Scientist: The target is a bacterial BrnT family toxin: MAGELDWEAALVWVDDRFEYNETRMIALAPKTEILYYVAFVDRGDVRRIISLRRANRREVKHYVENL

The starting nanobody, numbered sequentially along its chain, is: QVQLQESGGGLVQAGGSLRLSCAASGGSSSAFYDAWFRQAPGKAREFAAGIMRDDSPGDYEDSVKGRFTISRDNAKNTMYLQMNSLKPEDTAVYYCAAFYFSSSSSSGSSRVDNYWGKGTQVTVSS

Predicted starting complex, target first:
């Protein structure tokens, strides 16, 4: 699922809601005709997905506001 | 190419109402999100209201919540913004925007196309 996301069209930022041991990232990225919310970390060349779900209404608004 | 045409702007006294329309043409599918943005003189363009393709409630900037209502007529490919209890602070150029997922190859093409109207002036006198 995550490997099929369009990362080139993604809106990405640092998740700074908490103090994490590693830099956690959030992305809003499309796949097919759906916008997805992704939480992830990058460790070297490997991207590790923490969570993946459909974007909610506010997240879609956020995405379009930042295009 | 999708084309968007706003109408319904004008001059109105404070407390009055206007209904903006945004007609879309030239697309083969419905937008996943339709929105109204506005730009007051000397300010950056800002989100005013938006609506998803599904039955979700509209999104509104706090300053217009309760006064503005966004709606969509899918049969006419038209979005509306009902603006009630207008204030001088609502004076701005209002732009409709429509956001589409591209039916493109995976070879690096953009996945989202966004289209904008030319804008319609709304002026609210005190």
């Amino acid at each position: 699922m995550a490997g099929e996301l369009d990362w080139e069209a993604a809106l990405v930022w640092v998740d700074d809601r908490f103090e994490y041991n590693e830099t956690r990232m959030i992305a809003l990225a499309p796949k097919t005709e759906i916008l997805y919310y992704v939480a992830f970390v990058d460790r070297g060349d490997v991207r590790r997905i923490i969570s993946l779900r459909r974007a909610n209404r506010r997240e879609v608004k956020h995405y379009v506001e930042n295009l | 190419q999708v084309q968007l045409q706003e109408s319904g702007g004008g001059l109105v006294q404070a407390g009055g109402s206007l209904r903006l329309s945004c007609a879309a043409s030239g697309g083969s599918s419905s937008a996943f999100y339709d929105a109204w943005f506005r730009q007051a003189p000397g300010k950056a363009r800002e989100f005013a209201a938006g609506i998803m393709r599904d039955d979700s409630p509209g999104d509104y900037e706090d300053s217009v919540k309760g006064r503005f209502t966004i709606s969509r007529d899918n049969a006419k490919n038209t979005m509306y913004l009902q603006m009630n209890s207008l204030k001088p602070e609502d004076t701005a150029v209002y732009y409709c925007a429509a956001f589409y997922f591209s039916s493109s190859s995976s070879s690096g093409s953009s996945r989202v196309d966004n289209y904008w109207g030319k804008g319609t002036q709304v002026t609210v006198s005190s």

Colleague: All structures and binding outcomes here are computational estimates, and none has been measured.

Scientist: What does F32Y/D59E/F101A/R111S do?

Colleague: It ranks far lower than the start, with no reliable pose. Originally, binder Phe32 lies against target Val60 and Val64, Phe101 covers target Pro30 and Glu33 to Leu35, and Asp59 and Arg111 form salt bridges to target Arg57 and Asp6. Losing a ring and a charge could be costly, but no replacement can be singled out.

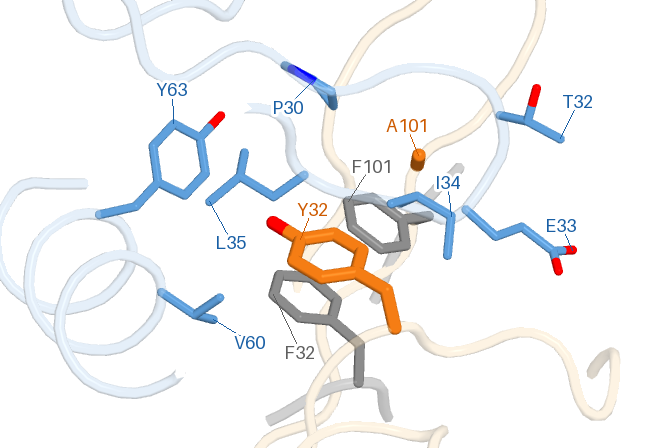
F101A and F32Y near target Pro30, Ile34 and Val60, with old side chains gray, new ones orange and target residues blue. Dashes in these pictures mark polar contacts in a single prediction; a bond that most other predictions lack is treated as absent in the text.

Scientist: And D59E alone?

Colleague: It ranks higher and becomes the current lead. The longer CDR2 acid keeps the salt bridge to target Arg57, while binder Arg53 gains a hydrogen bond to target Glu33's backbone and Phe101 reaches target Tyr63. That resettling may outweigh binder Arg111 losing its bridge to target Asp6.

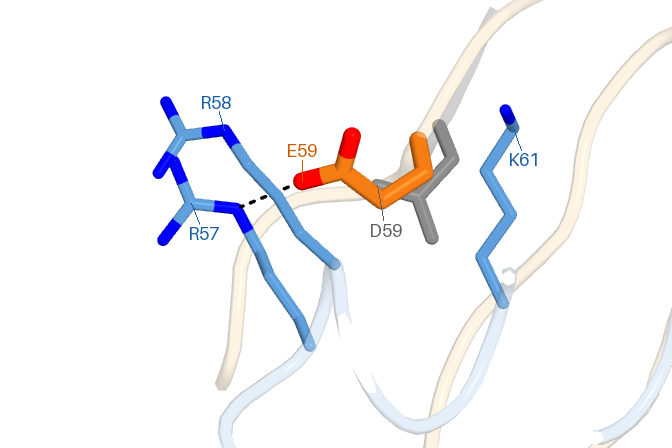
D59E beside target Arg57, Arg58 and Lys61.

Scientist: What about F99E?

Colleague: It is predicted to be strongly deleterious, leaving no dependable pose. Phe99 in CDR3 rests on target Val64 and Leu67, a greasy patch that probably cannot accommodate a charge in place of the ring.

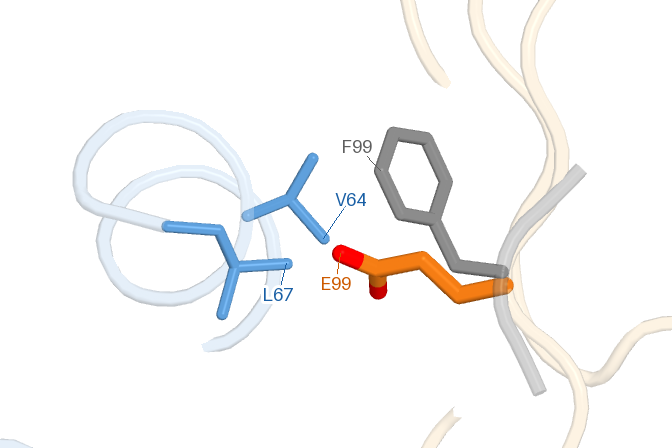
F99E laid onto the earlier pose, by target Val64 and Leu67.

Scientist: How does P57D/S109K fare?

Colleague: This mutant is more likely to bind, by the model, and is carried forward. Binder Asp57 touches target Arg57 as the proline did, while Lys109 gives up the serine's contact with target Glu8. Binder Asp55 takes over from Glu59 in pairing with Arg57. A more acidic CDR2 plausibly suits that arginine, though neither replacement is isolated.

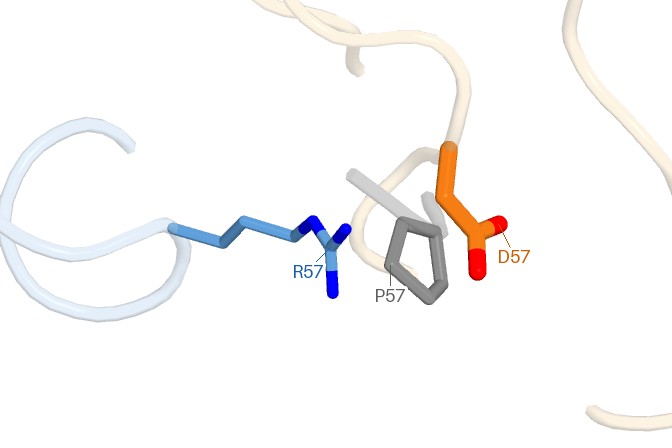
P57D beside target Arg57.

Scientist: And R53T/D57Y/G58K/R111H?

Colleague: It ranks lower than the current lead. Thr53 loses the arginine's salt bridge and hydrogen bond to target Glu33. Arg111, bridged to target Asp6 again in the current lead, becomes a histidine that only hydrogen-bonds there. Tyr57 still touches target Arg57, and Lys58 finds no stable partner. Weaker charge pairing may be responsible.

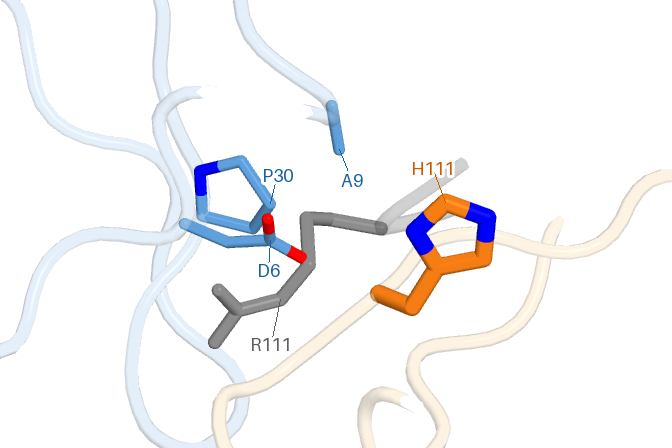
R111H near target Asp6 and Ala9, with the old binder laid onto the new pose.

Scientist: What happens with Y33F/R53K/D57N/F99E?

Colleague: The mutant is expected to hurt badly, and its placement is uncertain. F99E alone has that effect, so we learn little about removing the hydroxyl from binder Tyr33, over target Val60 and Val64, or about the CDR2 replacements.

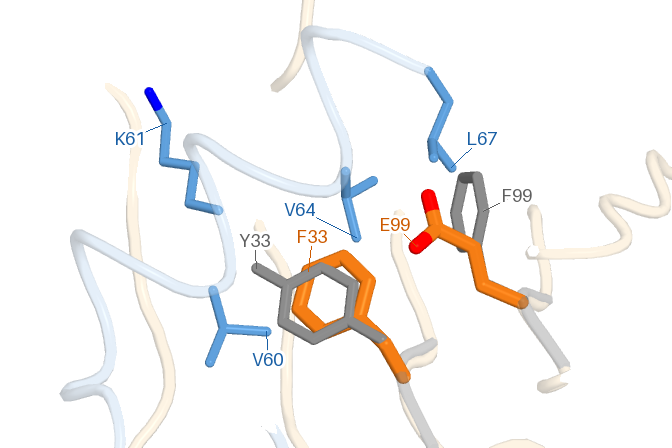
F99E and Y33F laid onto the earlier pose, near target Val60, Val64 and Leu67.

Scientist: What about S30A/R53Y/F101Y/R111Q?

Colleague: It ranks far lower, without a trustworthy pose. Binder Ser30 has no lasting contact to lose, but both arginines paired with target Glu33 and Asp6 disappear, and the ring by target Pro30 gains a hydroxyl. The lost charges are plausible, unproven causes.

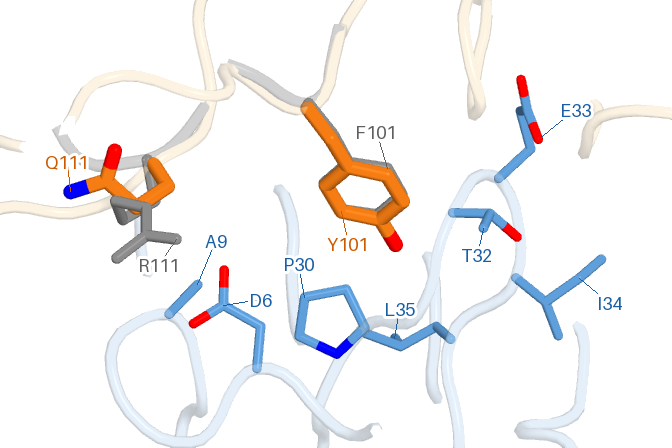
F101Y and R111Q near target Asp6, Pro30 and Glu33.

Scientist: And F101N by itself?

Colleague: Binding is less likely, by the model. The CDR3 ring contacts target Pro30, Glu33 and Tyr63. Asparagine keeps Pro30, touches Thr32 and hydrogen-bonds to Asp6, but that apparently cannot replace the broad aromatic surface.

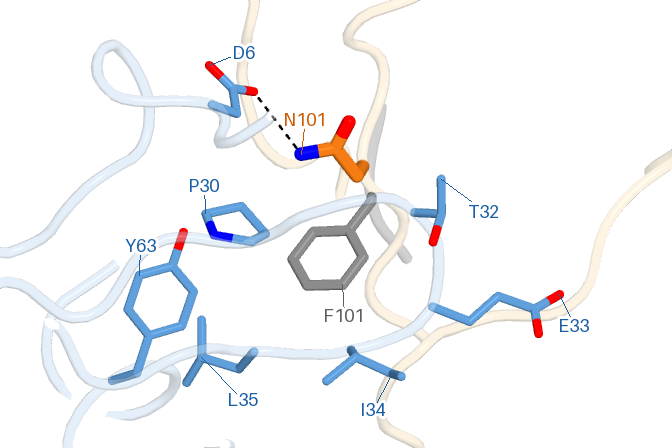
F101N among target Asp6, Pro30, Glu33 and Tyr63.

Scientist: How about F32H/D55E/E59D/R111S?

Colleague: That combination is predicted to be deleterious. His32 leaves target Tyr63 and Val64 to hydrogen-bond with Glu33. Glu55 preserves the bridge to target Arg57, but Asp59 loses the one Glu59 now makes to target Arg58, and Ser111 only grazes target Asp6. Lost packing and lost charge pairs could both contribute.

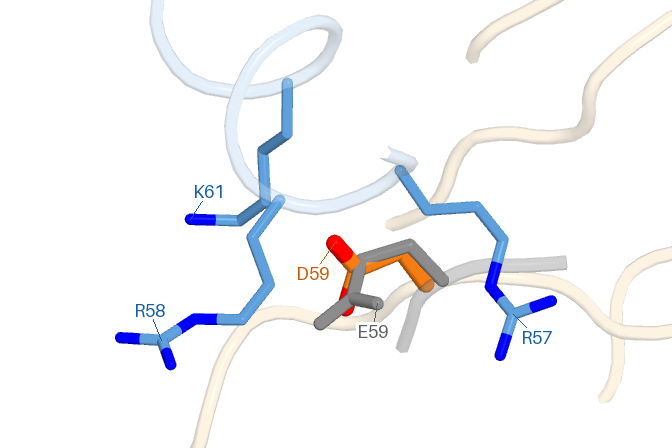
E59D near target Arg57, Arg58 and Lys61.

Scientist: What does S110Y/V112P do?

Colleague: It is predicted to be neutral, so the current lead stays. In CDR3, Tyr110 reaches target Thr32 and Glu33 where serine had no steady partner, and Pro112 covers target Tyr63 and Leu67 as valine did. CDR2 loses contacts with target Arg57 and Arg58, perhaps offsetting the gain.

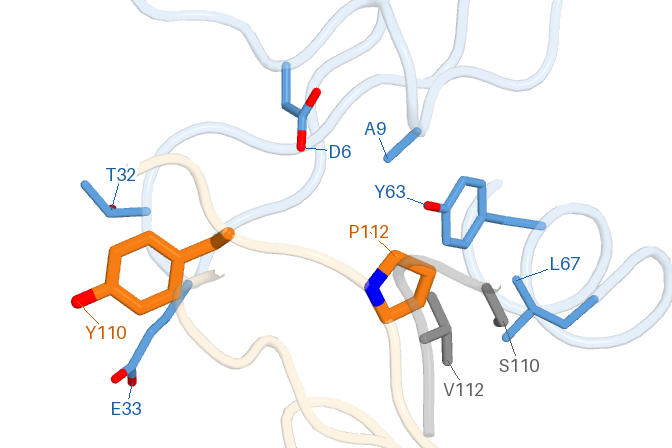
V112P and S110Y near target Thr32, Glu33, Tyr63 and Leu67.

Scientist: And M52P/E59T/F99Q/R111Q?

Colleague: It is much less likely to bind, by the model, and no convincing pose emerges. Proline replaces the methionine against target Arg57 and Val60, and the charges facing target Arg58 and Asp6 vanish. Glutamine at binder position 99 may suit the greasy patch as poorly as glutamate, but the causes are entangled.

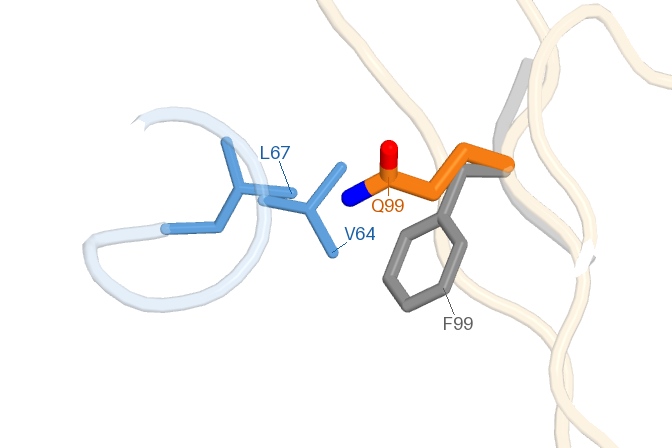
F99Q laid onto the earlier pose, by target Val64 and Leu67.

Scientist: What about F101L/V112M?

Colleague: The pair is expected to hurt. Leu101 keeps target Pro30 and Glu33 but trades Tyr63 for Ile34, while Met112 retains the valine's partners. Binder Phe32 also slips off target Tyr63 and Val64. Shape may therefore matter here as well as hydrophobicity.

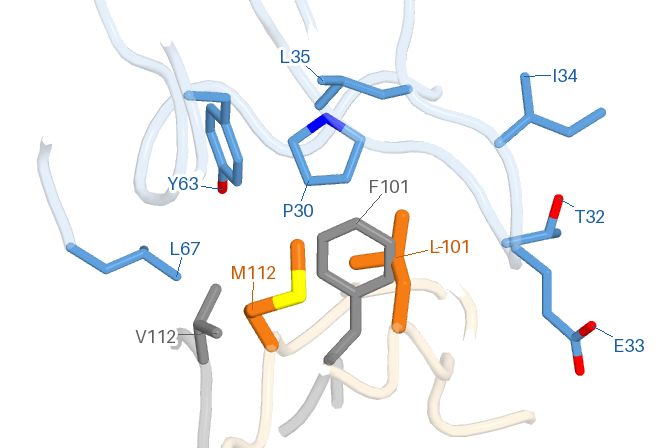
F101L and V112M near target Pro30, Ile34, Tyr63 and Leu67.

Scientist: How does E59N/S102L/S110Y/V112P compare?

Colleague: It ranks higher and becomes the current lead. Asn59 exchanges the salt bridge to target Arg58 for a hydrogen bond to target Arg57's backbone, still touching Lys61. Tyr110 meets target Thr32 and Glu33, Pro112 keeps Leu67, and Leu102, like the serine, has no steady contact. Since S110Y/V112P is neutral alone, E59N or S102L probably contributes, perhaps together with that pair.

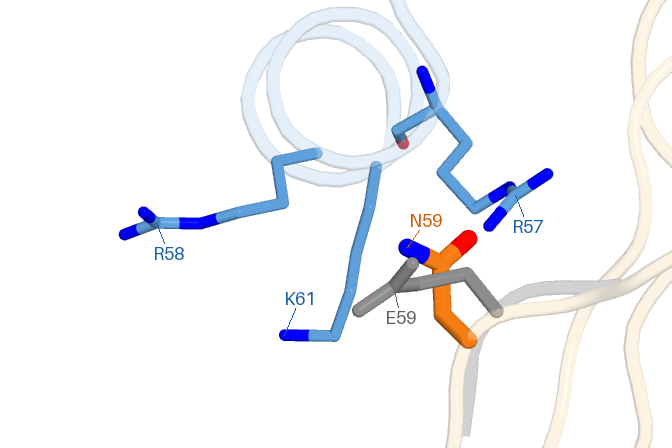
E59N beside target Arg57, Arg58 and Lys61.

Scientist: And M52V/D57G?

Colleague: This is expected to help, and both replacements are kept. The smaller Val52 retains methionine's contacts with target Arg57 and Val60. Gly57 gives up the salt bridge that the aspartate makes to Arg57 in the current lead, while binder Lys109 gains contact with target Asp6. The contacts don't clearly explain the improvement.

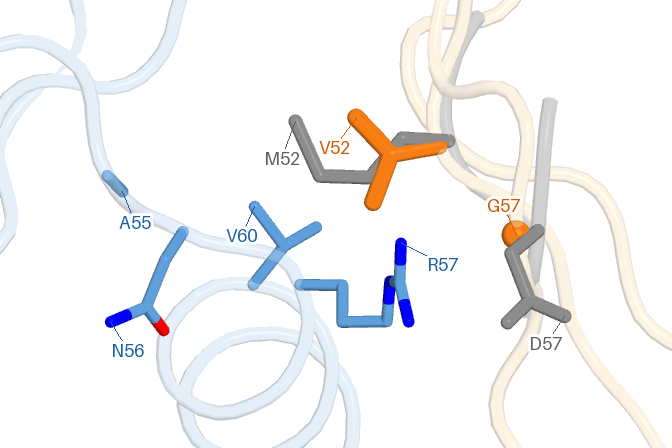
M52V and D57G near target Arg57 and Val60.

Scientist: What about S29Y/R53N/R111A/P112V?

Colleague: It ranks far lower, with no reliable pose. Binder Ser29 only brushes target Glu33, and valine at 112 is tolerated in earlier leads. Suspicion falls on removing Arg53 from target Glu33 and Arg111 from target Asp6 and Glu8, though the bulky Tyr29 could also interfere.

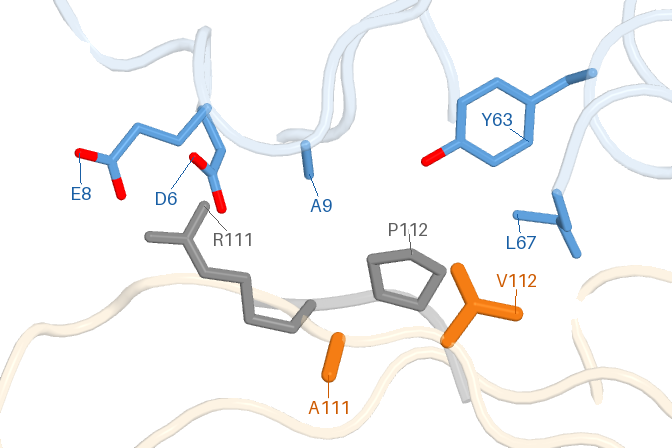
P112V and R111A near target Asp6, Glu8 and Leu67.

Scientist: And S29A/F32Y?

Colleague: The model predicts it to be strongly deleterious. Ala29 grazes target Glu33 as serine did. Tyr32 keeps target Val60 but leaves Tyr63 and Val64 for Glu33, Ile34 and Leu35, hydrogen-bonding to the Leu35 backbone. Binder Arg111 also loses its bridge to target Asp6. The hydroxyl may pull this CDR1 ring away from the helix, although S29A cannot be excluded.

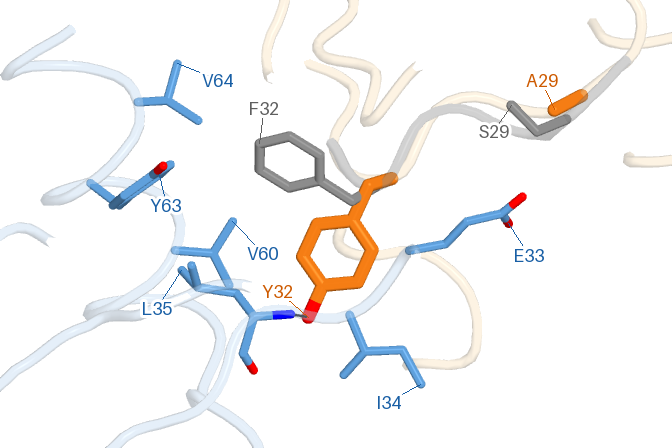
F32Y and S29A near target Glu33, Leu35, Val60 and Val64.

Scientist: Which design comes out best overall?

Colleague: The one carrying M52V/P57G/D59N/S102L/S109K/S110Y/V112P relative to the start. It ranks far higher, with a moderately confident predicted interface: QVQLQESGGGLVQAGGSLRLSCAASGGSSSAFYDAWFRQAPGKAREFAAGIVRDDSGGNYEDSVKGRFTISRDNAKNTMYLQMNSLKPEDTAVYYCAAFYFLSSSSSGKYRPDNYWGKGTQVTVSS

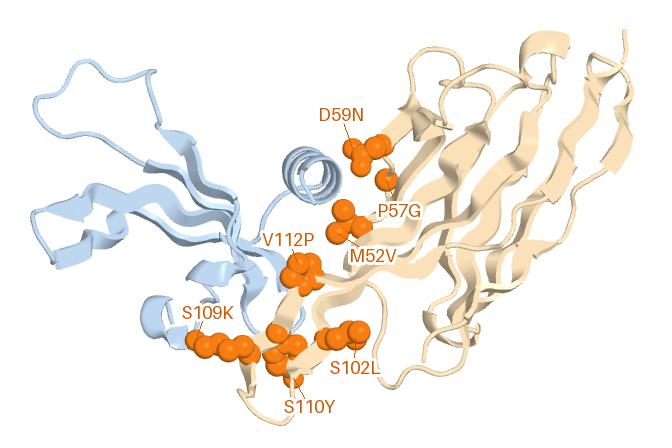
The final complex, with the target pale blue, the binder pale orange and side chains differing from the start as orange spheres.

Scientist: So what does this target want from a binder?

Colleague: The predictions favor nonpolar cover over the target's Val60, Tyr63, Val64 and Leu67, supplied by binder Phe32, Tyr33, Val52, Phe99 and Pro112, with Phe101 extending onto target Pro30, Ile34 and Leu35. Single replacements support Phe99 and Phe101 most directly.

Around that core, they favor binder Arg53 facing target Glu33 and Arg111 facing target Asp6 and Glu8. Every mutant replacing either ranks lower, though always alongside other changes. Target Arg57 is well served by binder Asp55 and the neutral Asn59, and binder position 57 needs no charge.

They disfavor polar replacements for the phenylalanines at binder positions 32, 99 and 101, even where a new hydrogen bond forms, and disfavor giving up those two arginines.